Design review of a minibinder against AcrR

A methionine on a target helix lay at the heart of the site, its flexible, nonpolar side chain within reach of several binder residues. It belongs to AcrR, a DNA-binding transcriptional repressor from Sphingomonas.

Target sequence: MRRDARERREALLEAAAACFEANGFGVPLEEIAARAGVGRGTLYRNFKDRLDLAFAIFERQIMRLEERFDPTLPIAELLPLMVREALPSWHLFTRLRLDMHLSGEALVTFTALGRRLEVMFAPAVAHAIAAGELRTDATPRHLLVAMRMMSGFLVDKQVTDAVEEDLADALDLLRRGLTPR

Starting binder sequence: NEEIELYEKQIKFYEEFIEELSEFEEEFAKGAKSKEGKKFLKAFRKYARKKRKFHRSYIQTLKKEIKELEKES

The predicted pose of the binder on its target:
Amino acid sequence: MRRDARERREALLEAAAACFEANGFGVPLEEIAARAGVGRGTLYRNFKDRLDLAFAIFERQIMRLEERFDPTLPIAELLPLMVREALPSWHLFTRLRLDMHLSGEALVTFTALGRRLEVMFAPAVAHAIAAGELRTDATPRHLLVAMRMMSGFLVDKQVTDAVEEDLADALDLLRRGLTPR
Amino acid sequence: NEEIELYEKQIKFYEEFIEELSEFEEEFAKGAKSKEGKKFLKAFRKYARKKRKFHRSYIQTLKKEIKELEKES
Repeated sequence: MRRDARERREALLEAAAACFEANGFGVPLEEIAARAGVGRGTLYRNFKDRLDLAFAIFERQIMRLEERFDPTLPIAELLPLMVREALPSWHLFTRLRLDMHLSGEALVTFTALGRRLEVMFAPAVAHAIAAGELRTDATPRHLLVAMRMMSGFLVDKQVTDAVEEDLADALDLLRRGLTPR
Repeated sequence: NEEIELYEKQIKFYEEFIEELSEFEEEFAKGAKSKEGKKFLKAFRKYARKKRKFHRSYIQTLKKEIKELEKES
């Protein structure tokens, strides 16, 4: 029973992400429910509104990153994972956050998601500093900012035909900016 | 006043964002040594200017709202 409810929630998140990407944030919620194969009432029982859906998609991406994140890996391997895992959902969130302003409950939720990422990054930062891969003054916040700024930039650039080559350049510059001189 | 407090939290959030963006941009510049890296940095700086301007304008709007609320009290 709990597993079936989780599967329906996941189907809603997948449908919402696809609809937002294809049709924009204003897509009718009925269309999202139809794509997910659930009733409109089921959608509203799970999500208050479009912004709640958007944050749930983002939280799902954080969970997926947490499952794959090994803090003992070299930082050069972790940086691509961090940036790439943000990209699938970042188009939606970039338009909501970087082109619009967060307020009220949305700001609180966004801040909490950032703190969750910092907690996950902390052992990787400590490991990377000890291994001489990061500057001794590097922090989990630095990684969070790096991930967000570069992902936002790459998403904005992709609207103008950005490609994997740009990602490789971005990751190289991030690594050089965070490593010891 | 709860409304003023909410606006002040938003202002602090976007001021910190602008500061972090500028600091990251400077660190990014330290790594841009190749022709390709410098070209990428130029594009990033253009993006950064756009985002700082967008958020600074919003901060000014919020500061005006606070002043209006303070006049009412």

That methionine, target Met149, met Phe17, Leu21 and Phe24 from the first helix of the 73-residue binder. The second helix set Phe40, Ala43, Phe44 and Tyr47 against target Phe153, and salt bridges flanked this nonpolar patch. Nothing here was measured: the structures were predicted, and each effect on binding was computed from them.

Step 1 applied Phe17Trp + Ala43Gly to the starting binder. Phe17 had rested against target Arg97, Leu98 and Met149, and Ala43 against Phe153. When these swaps were made, the binder was predicted to bind far better, and it became the running best. Trp17 kept target Met149 and reached Trp90, Phe110 and Arg148, while Gly43 only grazed Phe153. The larger indole probably filled the space more fully, though neither swap was tested alone.

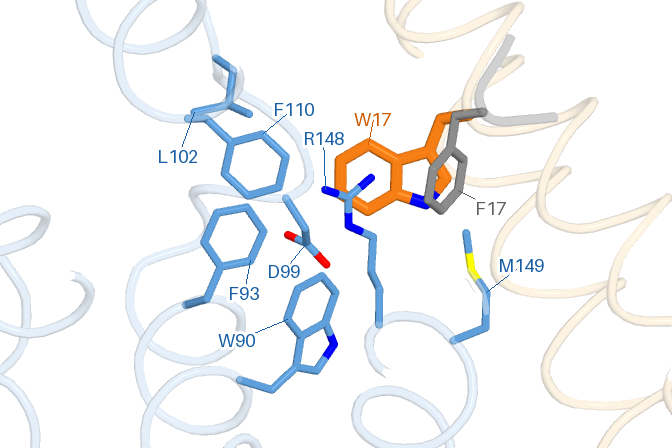
Phe17Trp near target Trp90, Phe110 and Met149, with the old side chain gray, the new one orange and target residues blue. These views use one predicted model apiece and draw its polar contacts as dashes; the text follows the consensus of the predictions, so the two can differ.

Step 2 tried Lys51Arg + His55Asp on the second helix. Lys51 had formed a salt bridge with target Asp99, which His55 only brushed. With the pair in place, the binder fell far short of the running best in the prediction. Arg51 gave up the bridge and hydrogen-bonded to the backbone of target Arg97, close to its positive charge, while Asp55 hydrogen-bonded to target His101. Trading attraction for repulsion may have outweighed the new bonds.

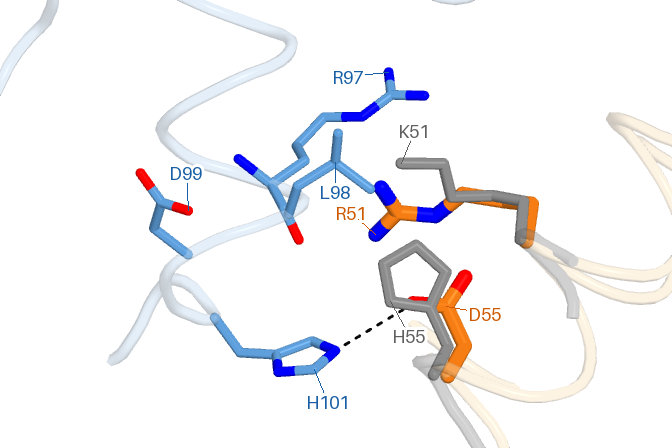
Lys51Arg + His55Asp with target Arg97, Asp99 and His101.

Step 3 was Leu21Tyr + Ser34Thr. Leu21 had touched target Met149, and Ser34, in the binder's loop, had no lasting partner. Carrying both, the binder formed a weaker modelled interaction than the running best. Tyr21 stayed on target Met149, Thr34 skimmed target Arg176, and binder Trp17 lost Met149. The tyrosine may have displaced its neighbour, but the contacts did not settle the cause.

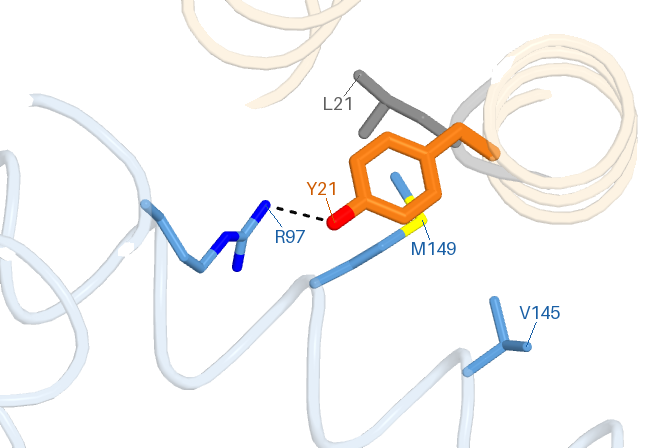
Leu21Tyr beside target Arg97, Val145 and Met149.

Step 4 made Lys51Arg alone, again replacing the partner of target Asp99. Once it was made, the binder was expected to bind far worse. Arg51 lay against target Leu98, and the salt bridge was gone. Keeping the charge was therefore not enough, perhaps because the broad guanidinium group could not sit where lysine's small amine had.

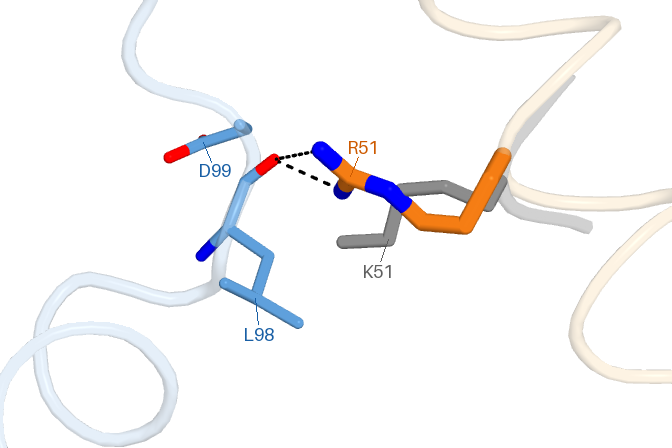
Lys51Arg with target Leu98 and Asp99.

Step 5 combined Leu21Tyr + Phe24Met + Phe44Trp. All the old residues had touched target Met149, with Phe24 also on Ala146, Met150 and Leu174, and Phe44 on Phe153. With these in place, the binder was computed to underperform the running best. Met24 gained target His142 but let go of Met150 and Leu174, while Tyr21 added target Val145 and Trp44 added Met150. Losing the ring at binder position 24 was a plausible cost, though the swaps could not be separated.

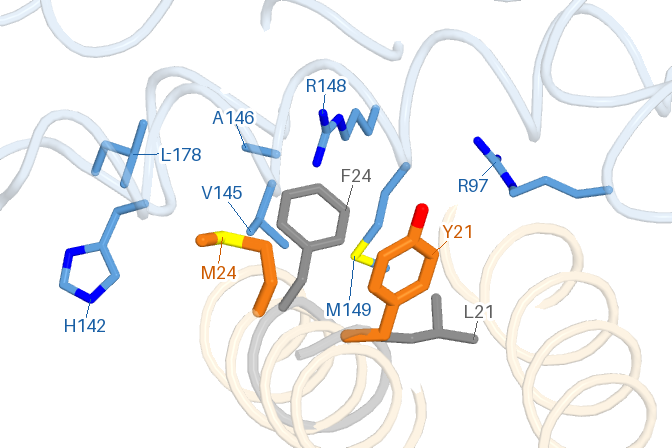
Phe24Met and Leu21Tyr among target His142, Val145, Ala146 and Met149.

Step 6 introduced Glu27Phe + Gly31Val toward the end of the first helix. Glu27 had paired with target Arg135 and Arg181, and Gly31 had lightly met Leu173, Arg176 and Gly177. Carrying these swaps, the binder had a far weaker predicted interaction than the running best. Phe27 settled on target Leu174, Gly177 and Leu178, and Val31 on Leu173 and Arg176. The added nonpolar contact apparently could not repay the lost salt bridges.

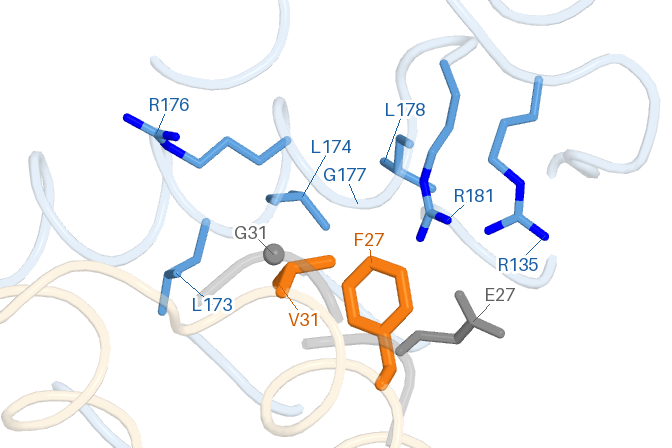
Glu27Phe + Gly31Val near target Arg135, Leu173, Leu174 and Arg181.

Step 7 tested Phe13Trp + Lys30Tyr on the first helix. Phe13 had nestled against target Leu102, Leu107 and Phe110, and Lys30 had lain beside the similarly charged target Arg181. When both were made, predicted binding was far worse. Trp13 lost target Leu102, Tyr30 stayed on Arg181, and binder Phe24 slipped off target Met150. Since removing a repulsion should help, a poorly fitting indole seemed the likelier cause.

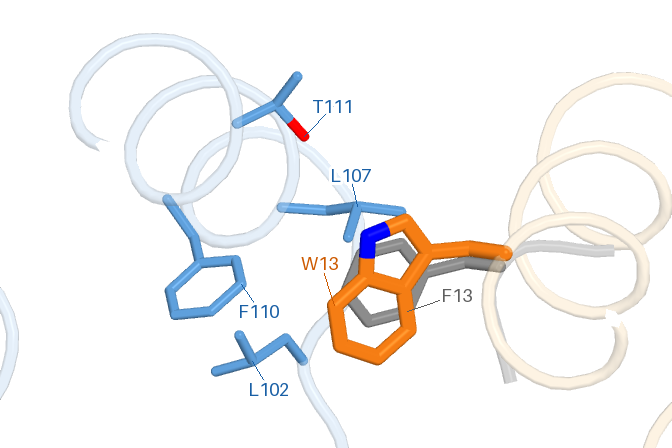
Phe13Trp with target Leu102, Leu107 and Phe110.

Step 8 brought Leu21Tyr + Phe28Leu + Phe54Asn. Leu21 had contacted target Met149, Phe28 target Met150 and Leu173, and Phe54 target Met100. With these in place, the binder outperformed the running best in the prediction, and all three were carried forward. Tyr21 and Asn54 kept the old partners, Leu28 kept only Leu173, and binder Trp17 left target Met149 and gained Asp99. These contacts did not explain the gain. Leu21Tyr had appeared in two losing designs, so its value may depend on its companions.

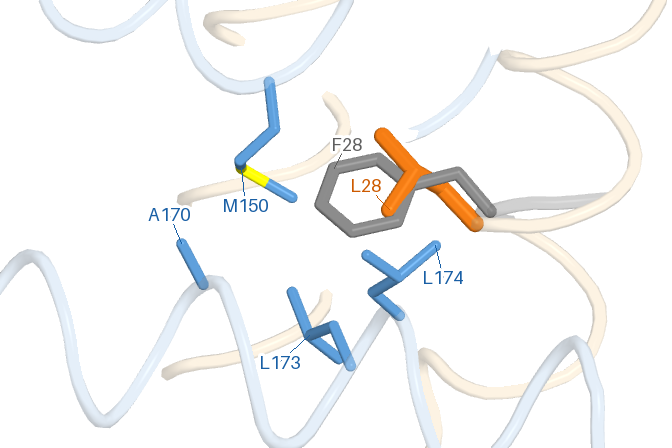
Phe28Leu beside target Met150, Ala170, Leu173 and Leu174.

Step 9 made Leu28Ala + Phe44Ser + Lys50Glu. Leu28 had touched target Leu173, Phe44 had covered Met149 and Phe153, and Lys50 had bridged to Asp156. Carrying this set, the binder formed a far weaker computed interaction than the running best. The prediction could not place it reliably, so no new contacts could be read. Stripping nonpolar bulk and facing an aspartate with an acid could both have contributed.

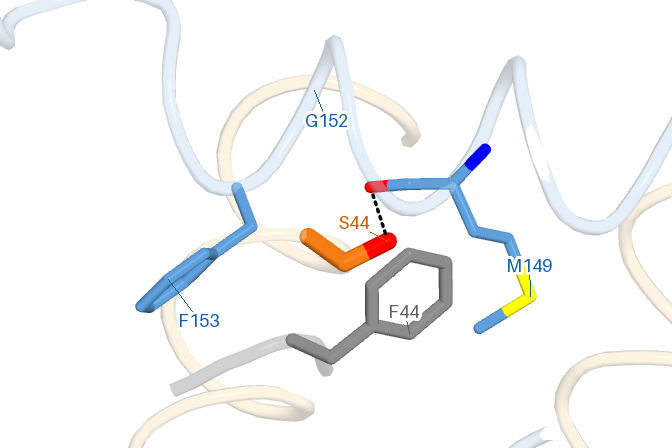
Phe44Ser with target Met149, Gly152 and Phe153.

Step 10 tried Lys30Arg + Gly31Ala + Lys51Glu. Lys30 had sat near target Arg135, Gly31 had grazed Leu173, Arg176 and Gly177, and Lys51 had paired with Asp99. Once these were made, the binder was predicted to bind worse. It shifted on the target: Arg30 neared the positive Arg181, the Ala31 backbone hydrogen-bonded to Arg176, and Glu51 bridged to Arg97. The reversed charge found a partner, but perhaps at the price of a poorer overall fit.

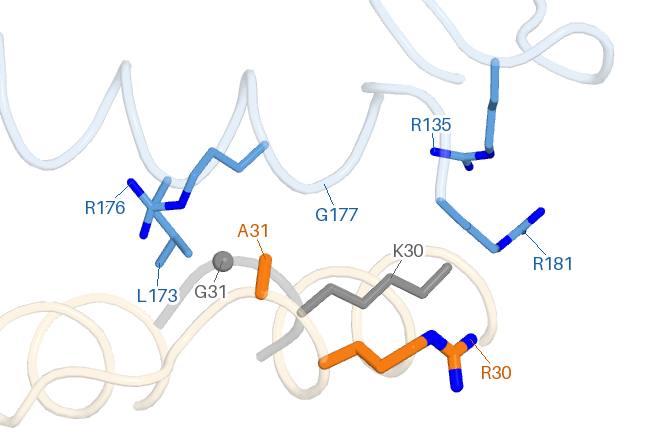
Gly31Ala and Lys30Arg near target Arg135, Arg176 and Arg181.

Step 11 restored starting residues through Trp17Phe + Tyr21Leu + Gly43Ala. Trp17 had by then lain against target Trp90, Phe93 and Asp99, Tyr21 against Met149, and Gly43 faintly against Phe153. With the reversions in place, the modelled binder trailed the running best by a wide margin. Phe17 and Leu21 both met target Met149, and Ala43 met Phe153. This agreed with step 1 in suggesting that the indole's reach mattered, again without isolating it.

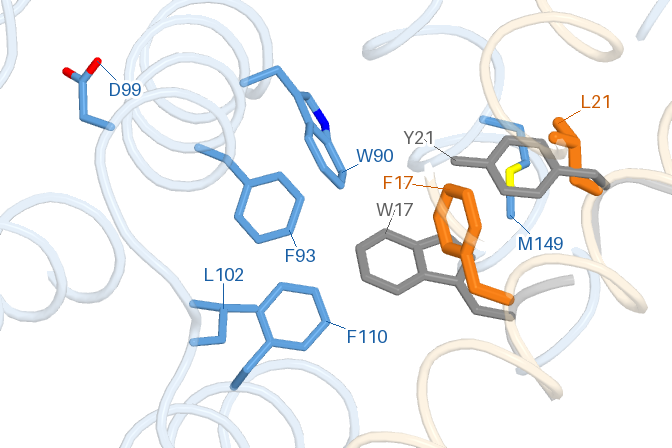
Trp17Phe and Tyr21Leu among target Trp90, Phe93, Asp99 and Met149.

Step 12 exchanged neighbours with Phe24Leu + Leu28Phe. Phe24 had touched target Ala146, Met149, Met150 and Leu174, and Leu28 had touched Leu173. Carrying the exchange, the binder had a predicted interaction far weaker than that of the running best. Leu24 moved toward target His142 and Val145, leaving Met150 and Leu174 to binder Phe28. Methionine had drifted similarly in step 5, suggesting that the ring was needed at position 24 itself.

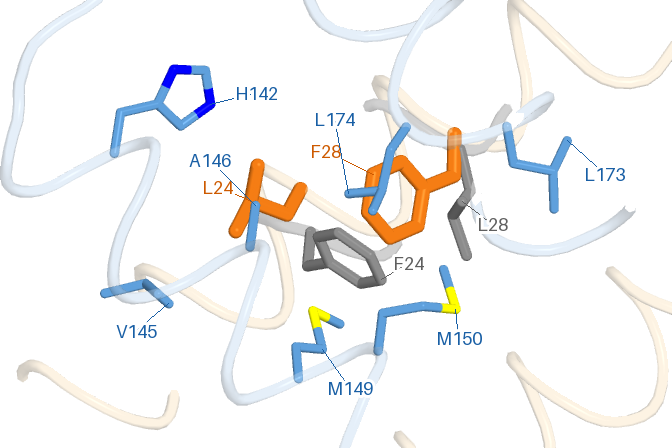
Phe24Leu + Leu28Phe with target His142, Met149, Met150 and Leu174.

Step 13 made His55Asp alone, where the histidine had just brushed target Asp99. When it was made, the binder was expected to bind better, and it became the running best. Asp55 held no consistent target contact, while binder Trp17 moved from target Trp90 and Asp99 to Val145, Arg148 and Met149. The benefit may thus have been indirect. Together with step 4, this pointed to Lys51Arg as the liability in step 2.

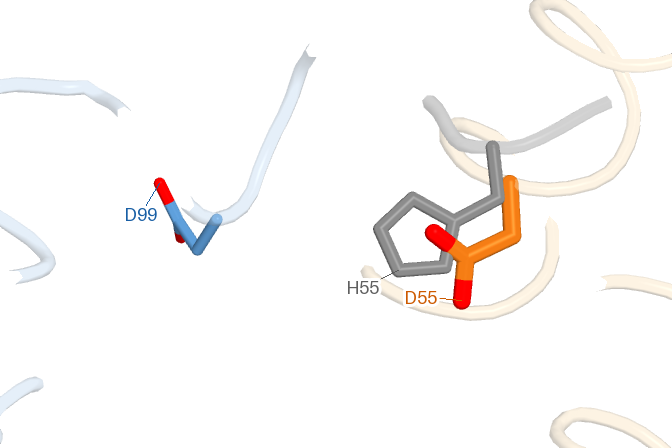
His55Asp with target Asp99.

Step 14 tested Tyr21Val, replacing a ring that had leaned on target Met149. With valine in place, the binder was predicted to underperform the running best. Val21 still reached Met149, so the contacts offered little explanation. A short, branched side chain may have covered the methionine less well, and valine generally suits helices poorly.

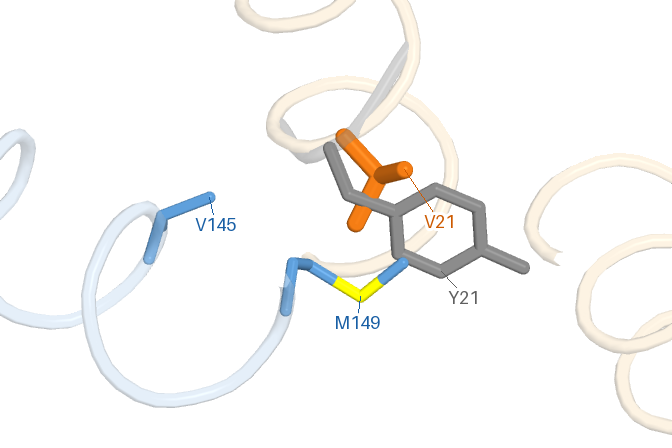
Tyr21Val beside target Val145 and Met149.

Step 15 tried Phe44Ala, where the ring had spanned target Met149, Met150 and Phe153. Carrying alanine, the binder formed a far weaker modelled interaction than the running best. Ala44 scarcely reached target Met149 and Phe153, and binder Trp17 came off target Val145 and Met149. Removing the ring probably left a hollow in the middle of the interface, as serine may have done in step 9.

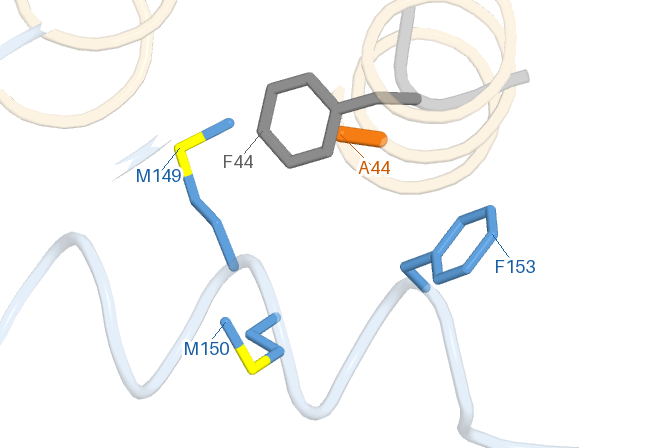
Phe44Ala with target Met149, Met150 and Phe153.

The best design overall came from step 13 and carried Phe17Trp + Leu21Tyr + Phe28Leu + Ala43Gly + Phe54Asn + His55Asp. It was predicted to bind far better than the start, with a confidently modelled interface.

Final binder sequence: NEEIELYEKQIKFYEEWIEEYSEFEEELAKGAKSKEGKKFLKGFRKYARKKRKNDRSYIQTLKKEIKELEKES

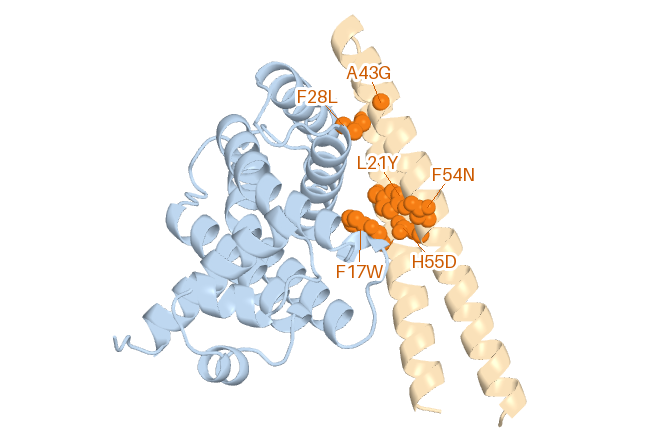
The final complex, with the target pale blue, the binder pale orange and side chains that differ from the start as orange spheres.

The predictions favored an aromatic core over target Met149, Met150 and Phe153. On the binder, Phe44 had the most direct support, while Phe24 and Trp17, the latter always accompanied by Gly43, were supported by combined swaps. Tyrosine beat valine at position 21, and leucine sufficed at 28. Binder Phe13 covered target Leu107 and Phe110, and binder Phe40 and Tyr47, never varied, lay against target Phe153.

Around that core, the predictions favored keeping binder Glu27 opposite target Arg135, Lys50 opposite target Asp156, and lysine at 51, although that lysine ended on target Met149 without its Asp99 bridge. Aspartate was preferred to histidine at binder position 55. The clearest things to avoid were arginine at 51 and a small residue at 44. With less certainty, the predictions also disfavored removing the ring at 24, enlarging the ring at 13, and trading the flanking salt bridges for nonpolar bulk.